Researcher: The target is the Bowman-Birk type trypsin inhibitor from wheat, Triticum aestivum.

Target sequence: EEAMPSAWPCCDECGTCTRMIPPRCTCMDVSPSGCHPACKNCVQTTLGGRDVFWCMLRIENFCKRRCTPAR

Starting antibody Fv, with heavy (HC) and light (LC) chains each numbered sequentially: VH: EVQLVQSGAEVKKPGSSVKVSCKASGYTFSDHNISWVRQAPGQGLEWMGVILLRYGIINYAQKFQGRVTITADESTSTAYMELSSLRSEDTAVYYCARAFPGRTIYIAYWGQGTLVTVSS VL: NFMLTQPHSVSESPGKTVTISCTRSSGSSGDSYYQWYQQRPGSAPTTVIYEDDKRPSGVPDRFSGSIDSSSNSASLTISGLKTEDEADYYCQSLDDFLYTVVFGGGTKLTVL

Modelled complex:
């Protein structure tokens, strides 16, 4: 329930990034159960009968690290 | 090496459906998104939709919503695109395409294309 | 919810440099990534530029990409033109809001 600042932001499916330093990026990760608690714009949509959540924010260094281990 | 091998050319009548397959190899199938893109003769590329295989989520271009169905079979590493209620304007080469790793709908690899001809 | 506009055709002589533009109808090009695809006649497209200016392995460094925020556009530049560069070229960007792909209309490059 505590936010995990060192673990988030993270992103496995990077979207687009601004050309600023540091870059502000979107993240195309989706979740069936909701966004990270720190995500201030968590959007729910239904695709193919499944409810999924998407964090629709552009955040500093959102794509700097992955959420899951390299495969 | 990454390969996307599509099913063969088809000739269809107006009002029917076509289902094109795209067999993937050389990578972990569920780790990457597959888009479908078509190209009518002499025309440009037109995006139809994407399946987010990691999540099992599909997003369609608005133009094709209601007529296109994108599916996948992870056990055979094969994606499918089915287009229904075919019209002559649907005559095109249909491509499957895989994204770069960690890039949602950047297209890195293209299948060879499948010609679908709709004629009476 | 935007369009990408490319010139219908461009031409240039071997050894010269050509630039193909890709103009975005709304929103900022500075807040988006652009990809470029090459399609030779009778063949599937191949990726020559991704993330504005990056080249996949095997794409020669005479292919380059750039962004011009003042004209709200992306550009593909091909230097040292070769006859094998004669192809159709498509730009592409992502609509983050709609989670969709947008292609430009394509540009036919003729190498005379």
């Amino acid at each position: 329930e505590e936010a995990m600042p060192s673990a988030w932001p993270c992103c496995d499916e990077c979207g687009t990034c601004t050309r600023m330093i540091p870059p502000r990026c979107t993240c195309m990760d989706v979740s069936p159960s909701g966004c990270h608690p720190a995500c201030k714009n968590c959007v729910q949509t239904t695709l193919g009968g499944r409810d999924v959540f998407w964090c629709m924010l552009r955040i500093e260094n959102f794509c700097k690290r992955r959420c899951t281990p390299a495969r | 090496e990454v390969q996307l091998v599509q099913s063969g050319a088809e000739v269809k009548k107006p009002g029917s459906s076509v289902k094109v397959s795209c067999k993937a190899s050389g990578y972990t199938f569920s780790d990457h998104n597959i888009s479908w893109v078509r190209q009518a003769p002499g025309q440009g590329l037109e995006w139809m939709g994407v399946i987010l295989l990691r999540y099992g989520i599909i997003n369609y271009a608005q133009k094709f919503q209601g007529r296109v169905t994108i599916t996948a079979d992870e056990s055979t590493s094969t994606a499918y695109m089915e287009l229904s209620s075919l019209r002559s304007e649907d005559t095109a080469v249909y491509y499957c395409a895989r994204a770069f790793p960690g890039r949602t709908i950047y297209i890195a690899y293209w299948g060879q294309g499948t010609l679908v001809t709709v004629s009476s | 919810n935007f369009m990408l506009t490319q010139p219908h055709s461009v031409s240039e002589s071997p050894g010269k440099t050509v630039t193909i533009s890709c103009t975005r109808s709304s929103g900022s090009s500075g807040d988006s990534y652009y990809q470029w695809y090459q399609q030779r006649p009778g063949s599937a497209p191949t990726t020559v530029i991704y993330e504005d200016d990056k080249r996949p392995s095997g794409v020669p460094d005479r292919f380059s990409g750039s962004i011009d925020s003042s004209s709200n556009s992306a550009s593909l530049t091909i230097s040292g033109l070769k006859t094998e560069d004669e192809a159709d070229y498509y730009c592409q960007s992502l609509d983050d809001f709609l989670y969709t792909v947008v292609f430009g209309g394509g540009t036919k490059l003729t190498v005379l």

Modeller: Every structure and outcome here is a computed prediction, not a laboratory measurement.

Researcher: LC F97 rests against target M56. What does F97P do?

Modeller: The predicted effect is strongly negative, so the starting design remains the baseline. The mutant cannot be placed reliably on the target, leaving no contacts to interpret.

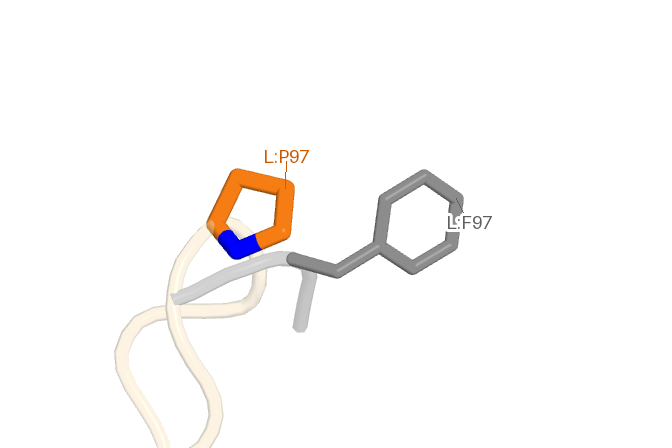
LC F97P, with the old binder overlaid on the new pose, the old side chain gray and the new orange; target residues, blue elsewhere, are too distant to draw. Here and below, any dashes link polar atoms that lie close in one sampled model; the description keeps to bonds found in a majority of the models.

Researcher: LC Y33 lies against target T16 and C17. How does Y33K fare?

Modeller: It ties with the baseline and is not kept. Lysine touches only C17, while HC T104 and Y106 gain hydrogen bonds to the target, which may compensate.

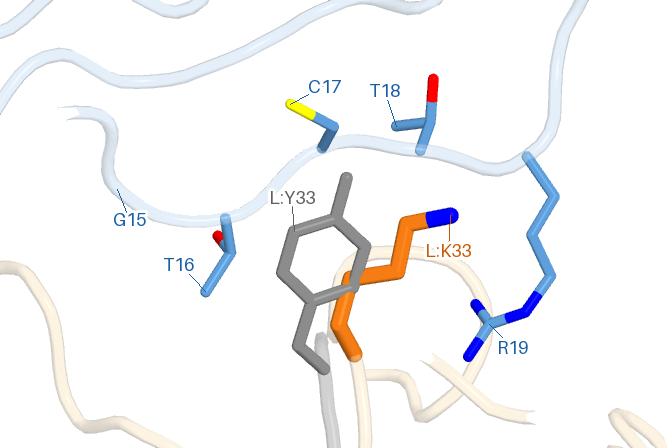
LC Y33K beside target G15 through R19.

Researcher: And replacing that same tyrosine with glutamate, LC Y33E?

Modeller: This outperforms in silico and becomes the baseline. Glutamate touches target T16 and hydrogen-bonds to the C17 backbone. Its negative charge may also suit nearby target R19, though the tolerated lysine suggests charge is not everything.

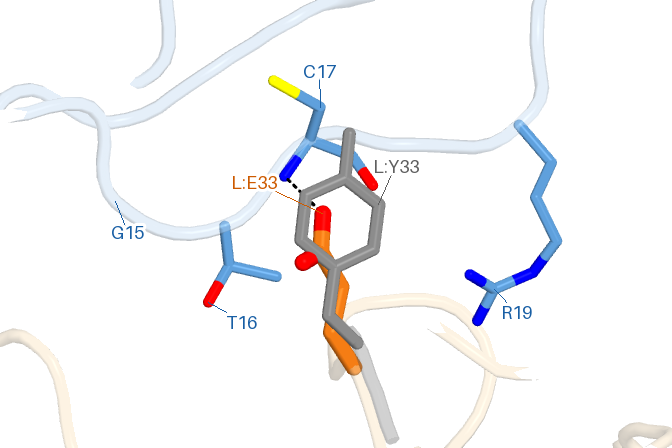
LC Y33E with target G15, T16, C17 and R19.

Researcher: LC F97 now contacts target T26 and M56. What does F97P do in this background?

Modeller: The predicted effect is slightly positive, and it is carried forward. Proline retains M56, and HC T104 gains a backbone hydrogen bond with target C14, although LC E33 loses its bond to target C17. Only LC Y33E separates this from the earlier proline mutant, so the replacement's value depends on its background.

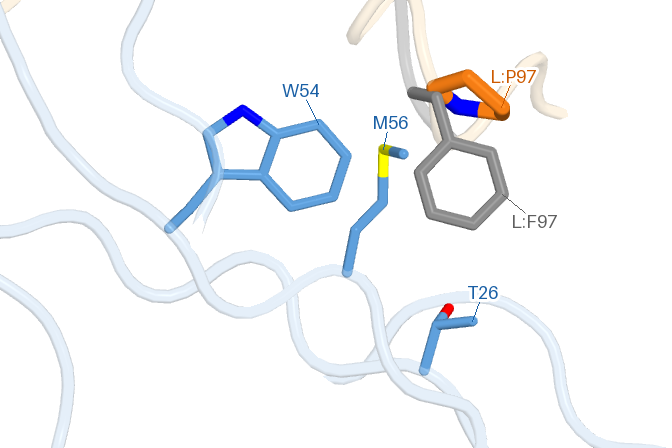
LC F97P with target T26, W54 and M56.

Researcher: HC Y55 sits against target E13 and V30. What about removing its hydroxyl with Y55F?

Modeller: The prediction hardly moves, and tyrosine stays. Phenylalanine keeps E13 while HC I57 picks up target V30 and R50, perhaps covering for the lost contact.

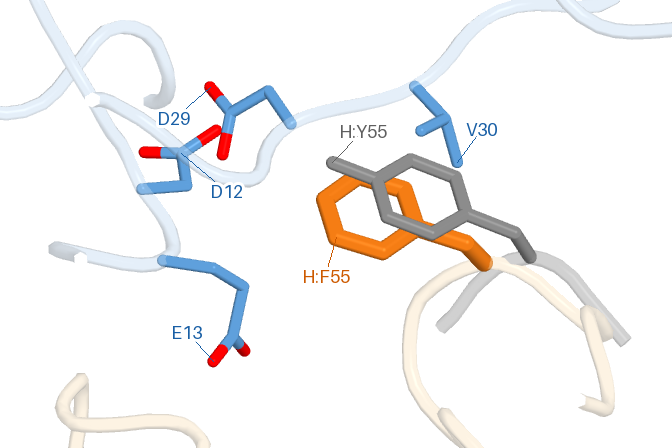
HC Y55F near target D12, E13, D29 and V30.

Researcher: HC I57 touches target L47. How does the smaller I57V compare?

Modeller: It outperforms the baseline in silico and is adopted. Valine reaches both L47 and V52 on the target's strands, suggesting a better fit to this hydrophobic patch. LC E33 also recovers its hydrogen bond to target C17.

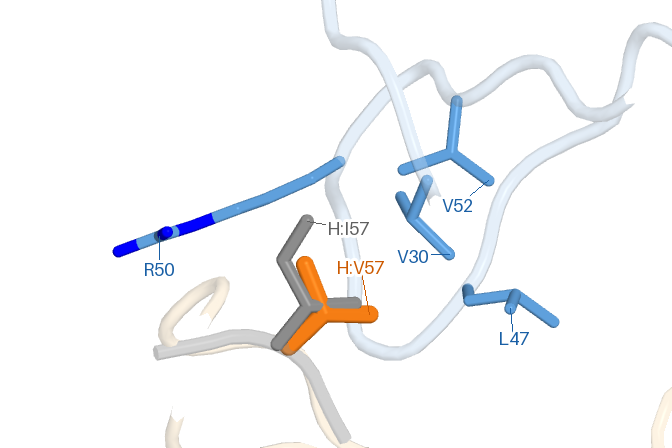
HC I57V among target V30, L47, R50 and V52.

Researcher: HC G102 shares a backbone hydrogen bond with target C14, and LC P97 touches target M56. What comes of HC G102H/LC P97F?

Modeller: The predicted effect is negative, so neither is kept. Both contacts persist, and histidine adds hydrogen bonds to target R66 and R71, but HC V57 loses target V52 and LC E33 packs less against target C17. Added bulk may shift the fit, though this pair cannot show which replacement is responsible.

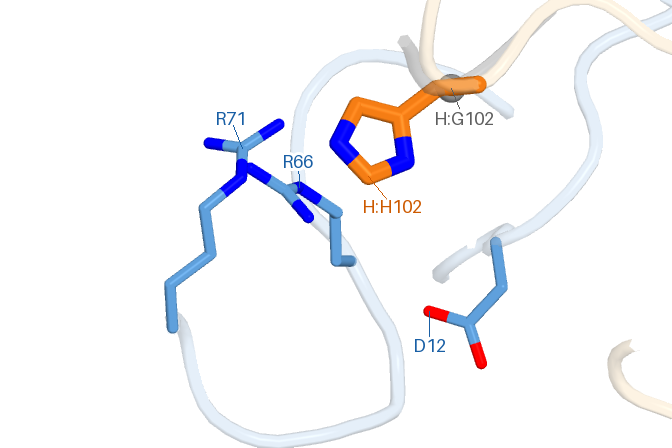
HC G102H with target D12, R66 and R71.

Researcher: The HC G56 backbone hydrogen-bonds to target R50. What happens with G56D?

Modeller: It comes out level, and glycine remains. Aspartate keeps the backbone bond without forming a salt bridge to R50, so its charge seems to add little.

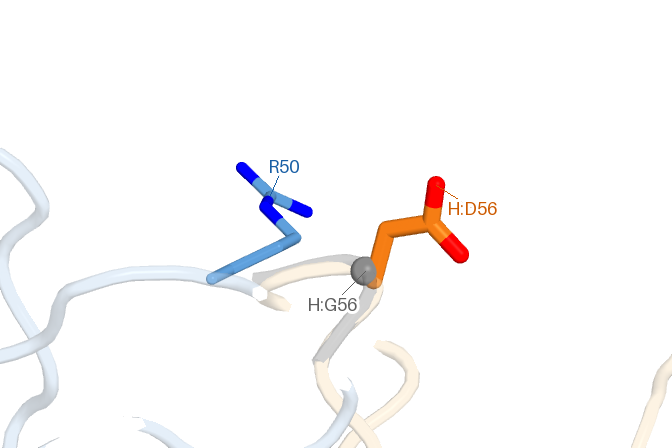
HC G56D beside target R50.

Researcher: HC I58 bonds backbone to backbone with target G48. And I58T?

Modeller: The predicted effect is neutral, leaving the baseline unchanged. Threonine makes the same bond, which probably depends little on the side chain.

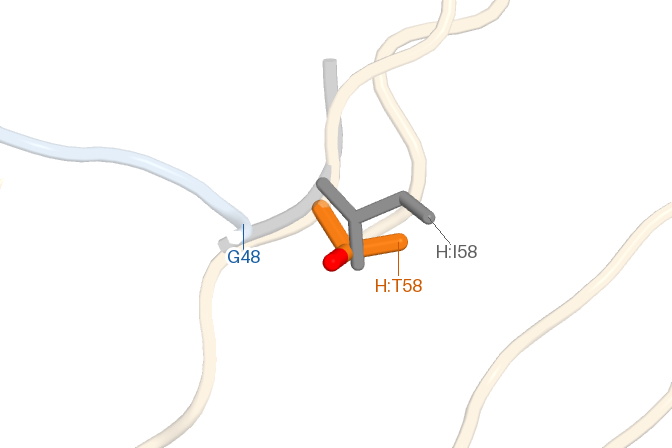
HC I58T beside target G48.

Researcher: HC Y106 grazes target G15 and T16, while LC P97 meets target M56. How does HC Y106S/LC P97Y do?

Modeller: The pair underperforms in silico and is dropped. Serine has no lasting target contact, and the new tyrosine spans target V43 and M56. Meanwhile HC T104 loses contacts with target E13, C14 and M28. That may be the cost, but it cannot be assigned to either replacement.

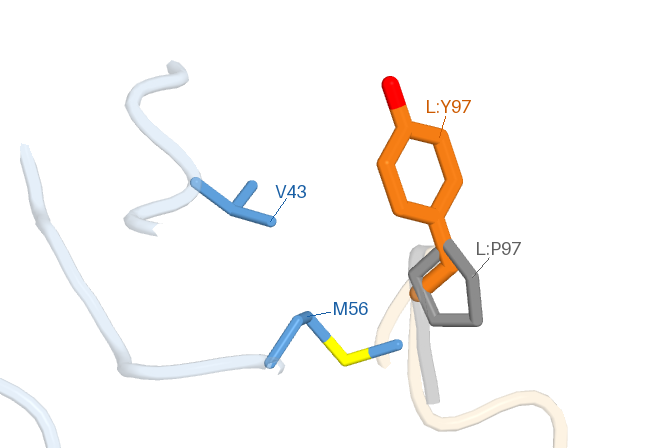
LC P97Y with target V43 and M56.

Researcher: HC R54 forms a salt bridge with target E13 but sits near the like-charged target R66. What does R54N give?

Modeller: A slightly negative predicted effect, so arginine stays. Asparagine hydrogen-bonds to target E13 and R71. Losing the salt bridge plausibly costs a little more than relieving the repulsion gains.

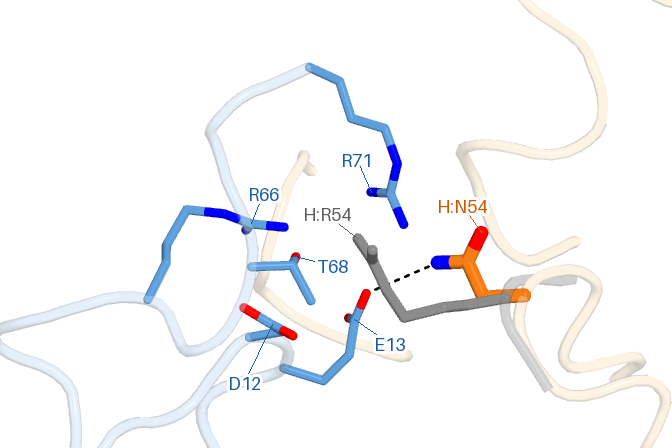
HC R54N amid target D12, E13, R66, T68 and R71.

Researcher: HC L52 only brushes target V30. What about L52M?

Modeller: That mutant underperforms in silico and is set aside. Methionine makes a glancing contact with target L47 instead, while HC V57 loses target V52 and HC T104 loses its backbone bond with target C14. The longer side chain may disturb neighbouring contacts.

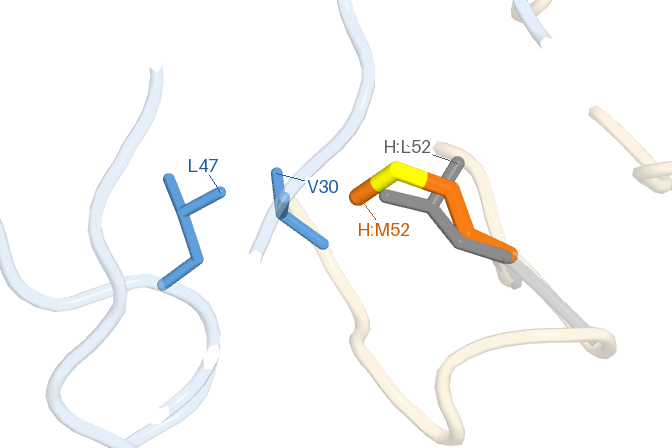
HC L52M with target V30 and L47.

Researcher: What if LC P97, still against target M56, reverts alone as P97F?

Modeller: It slightly underperforms in silico, and proline is retained. Phenylalanine contacts target V43 instead of M56, and HC G56 loses its bond to target R50. This agrees with proline's earlier small advantage once LC E33 is present, possibly because a compact residue suits that arrangement.

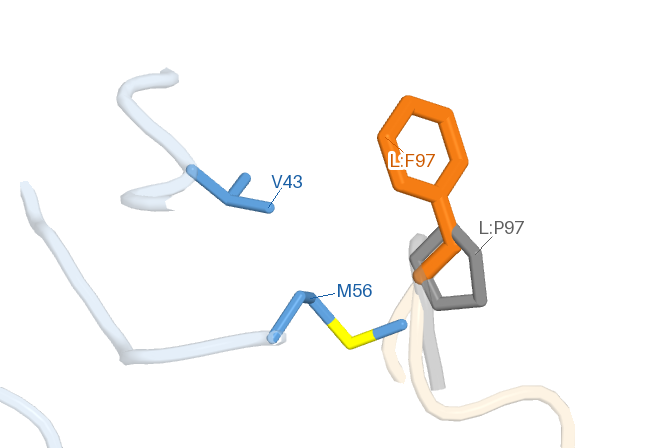
LC P97F with target V43 and M56.

Researcher: LC E33 touches target T16 and C17 and hydrogen-bonds to the C17 backbone. How does E33H fare?

Modeller: The predicted effect is negative, so glutamate stays. Histidine makes the same contacts, which therefore do not explain the result. Removing negative charge near target R19 may matter, as may contacts lost by HC Y55 and G56.

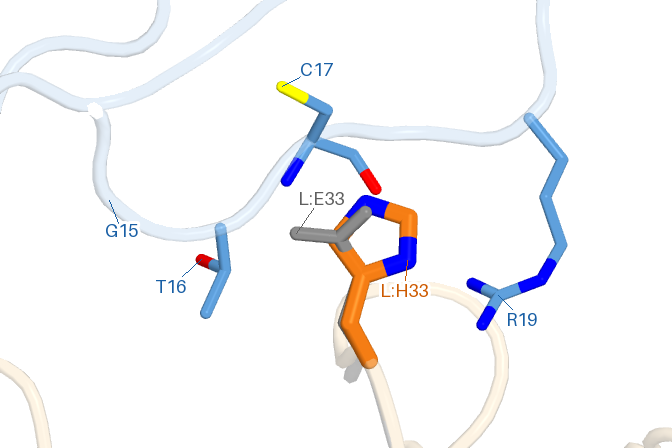
LC E33H with target G15, T16, C17 and R19.

Researcher: LC Y34 has no consistent contact with the target. What does Y34D do?

Modeller: It roughly matches the baseline and is not adopted. Aspartate forms a salt bridge with target R19, but HC I58, R103 and T104 lose hydrogen bonds to the target's backbone, perhaps cancelling the gain.

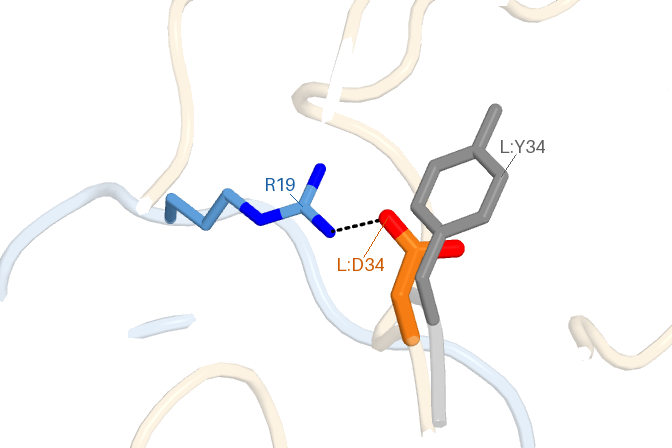
LC Y34D beside target R19.

Researcher: Neither HC I105 nor LC G30 regularly touches the target in this baseline. What about HC I105L/LC G30D?

Modeller: Together they outperform in silico, and both are kept. LC D30 hydrogen-bonds through its backbone to target R19, and HC R54 gains packing against target D12, while HC L105 makes no persistent contact. An acid near R19 may help, or leucine may adjust its loop, but their contributions are not separated.

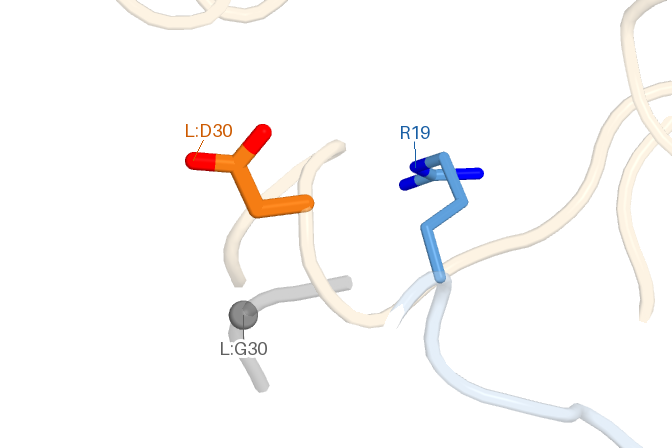
LC G30D near target R19, with the old binder overlaid on the new pose.

Researcher: Which design ranks highest overall?

Modeller: The one carrying HC I57V/I105L and LC G30D/Y33E/F97P. It far outperforms the start in silico, with moderate confidence in its predicted interface.

Its sequence: VH: EVQLVQSGAEVKKPGSSVKVSCKASGYTFSDHNISWVRQAPGQGLEWMGVILLRYGVINYAQKFQGRVTITADESTSTAYMELSSLRSEDTAVYYCARAFPGRTLYIAYWGQGTLVTVSS VL: NFMLTQPHSVSESPGKTVTISCTRSSGSSDDSEYQWYQQRPGSAPTTVIYEDDKRPSGVPDRFSGSIDSSSNSASLTISGLKTEDEADYYCQSLDDPLYTVVFGGGTKLTVL

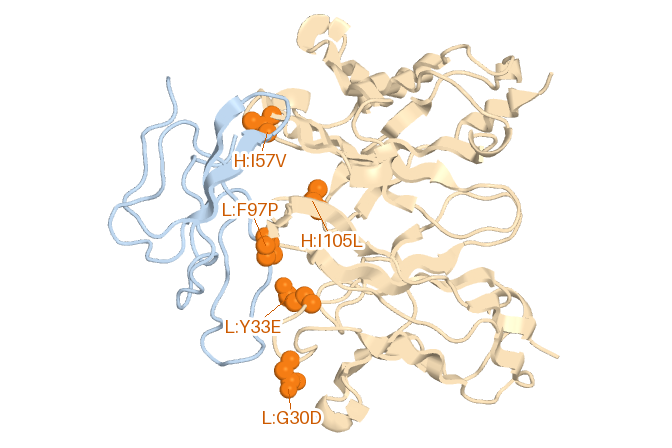
The final complex, with the target pale blue, the binder pale orange and side chains that differ from the start as orange spheres.

Researcher: What does this target want from a binder?

Modeller: The predictions favor an acidic LC surface facing the target loop from T16 to R19. Glutamate ranks above tyrosine, lysine and histidine at LC 33, and LC D52 and D31 form salt bridges with target R19 and R58, respectively. For hydrophobic surfaces, they favor compact side chains: valine at HC 57 against target L47 and, narrowly, proline at LC 97 against target M56. Aromatic rings at HC 55 and LC 99 cover the region around target V30, and arginine at HC 54 is slightly preferred to asparagine beside target E13.

The modelled interface also rests on hydrogen bonds from HC G102, R103 and T104 to the backbone of target C14 and G15. The predictions argue against methionine at HC 52, against LC P97 with the original LC Y33, and against the tested pairings of an aromatic at LC 97 with HC G102H or Y106S. They give little reason to add a hydrogen bond or salt bridge at the expense of established contacts.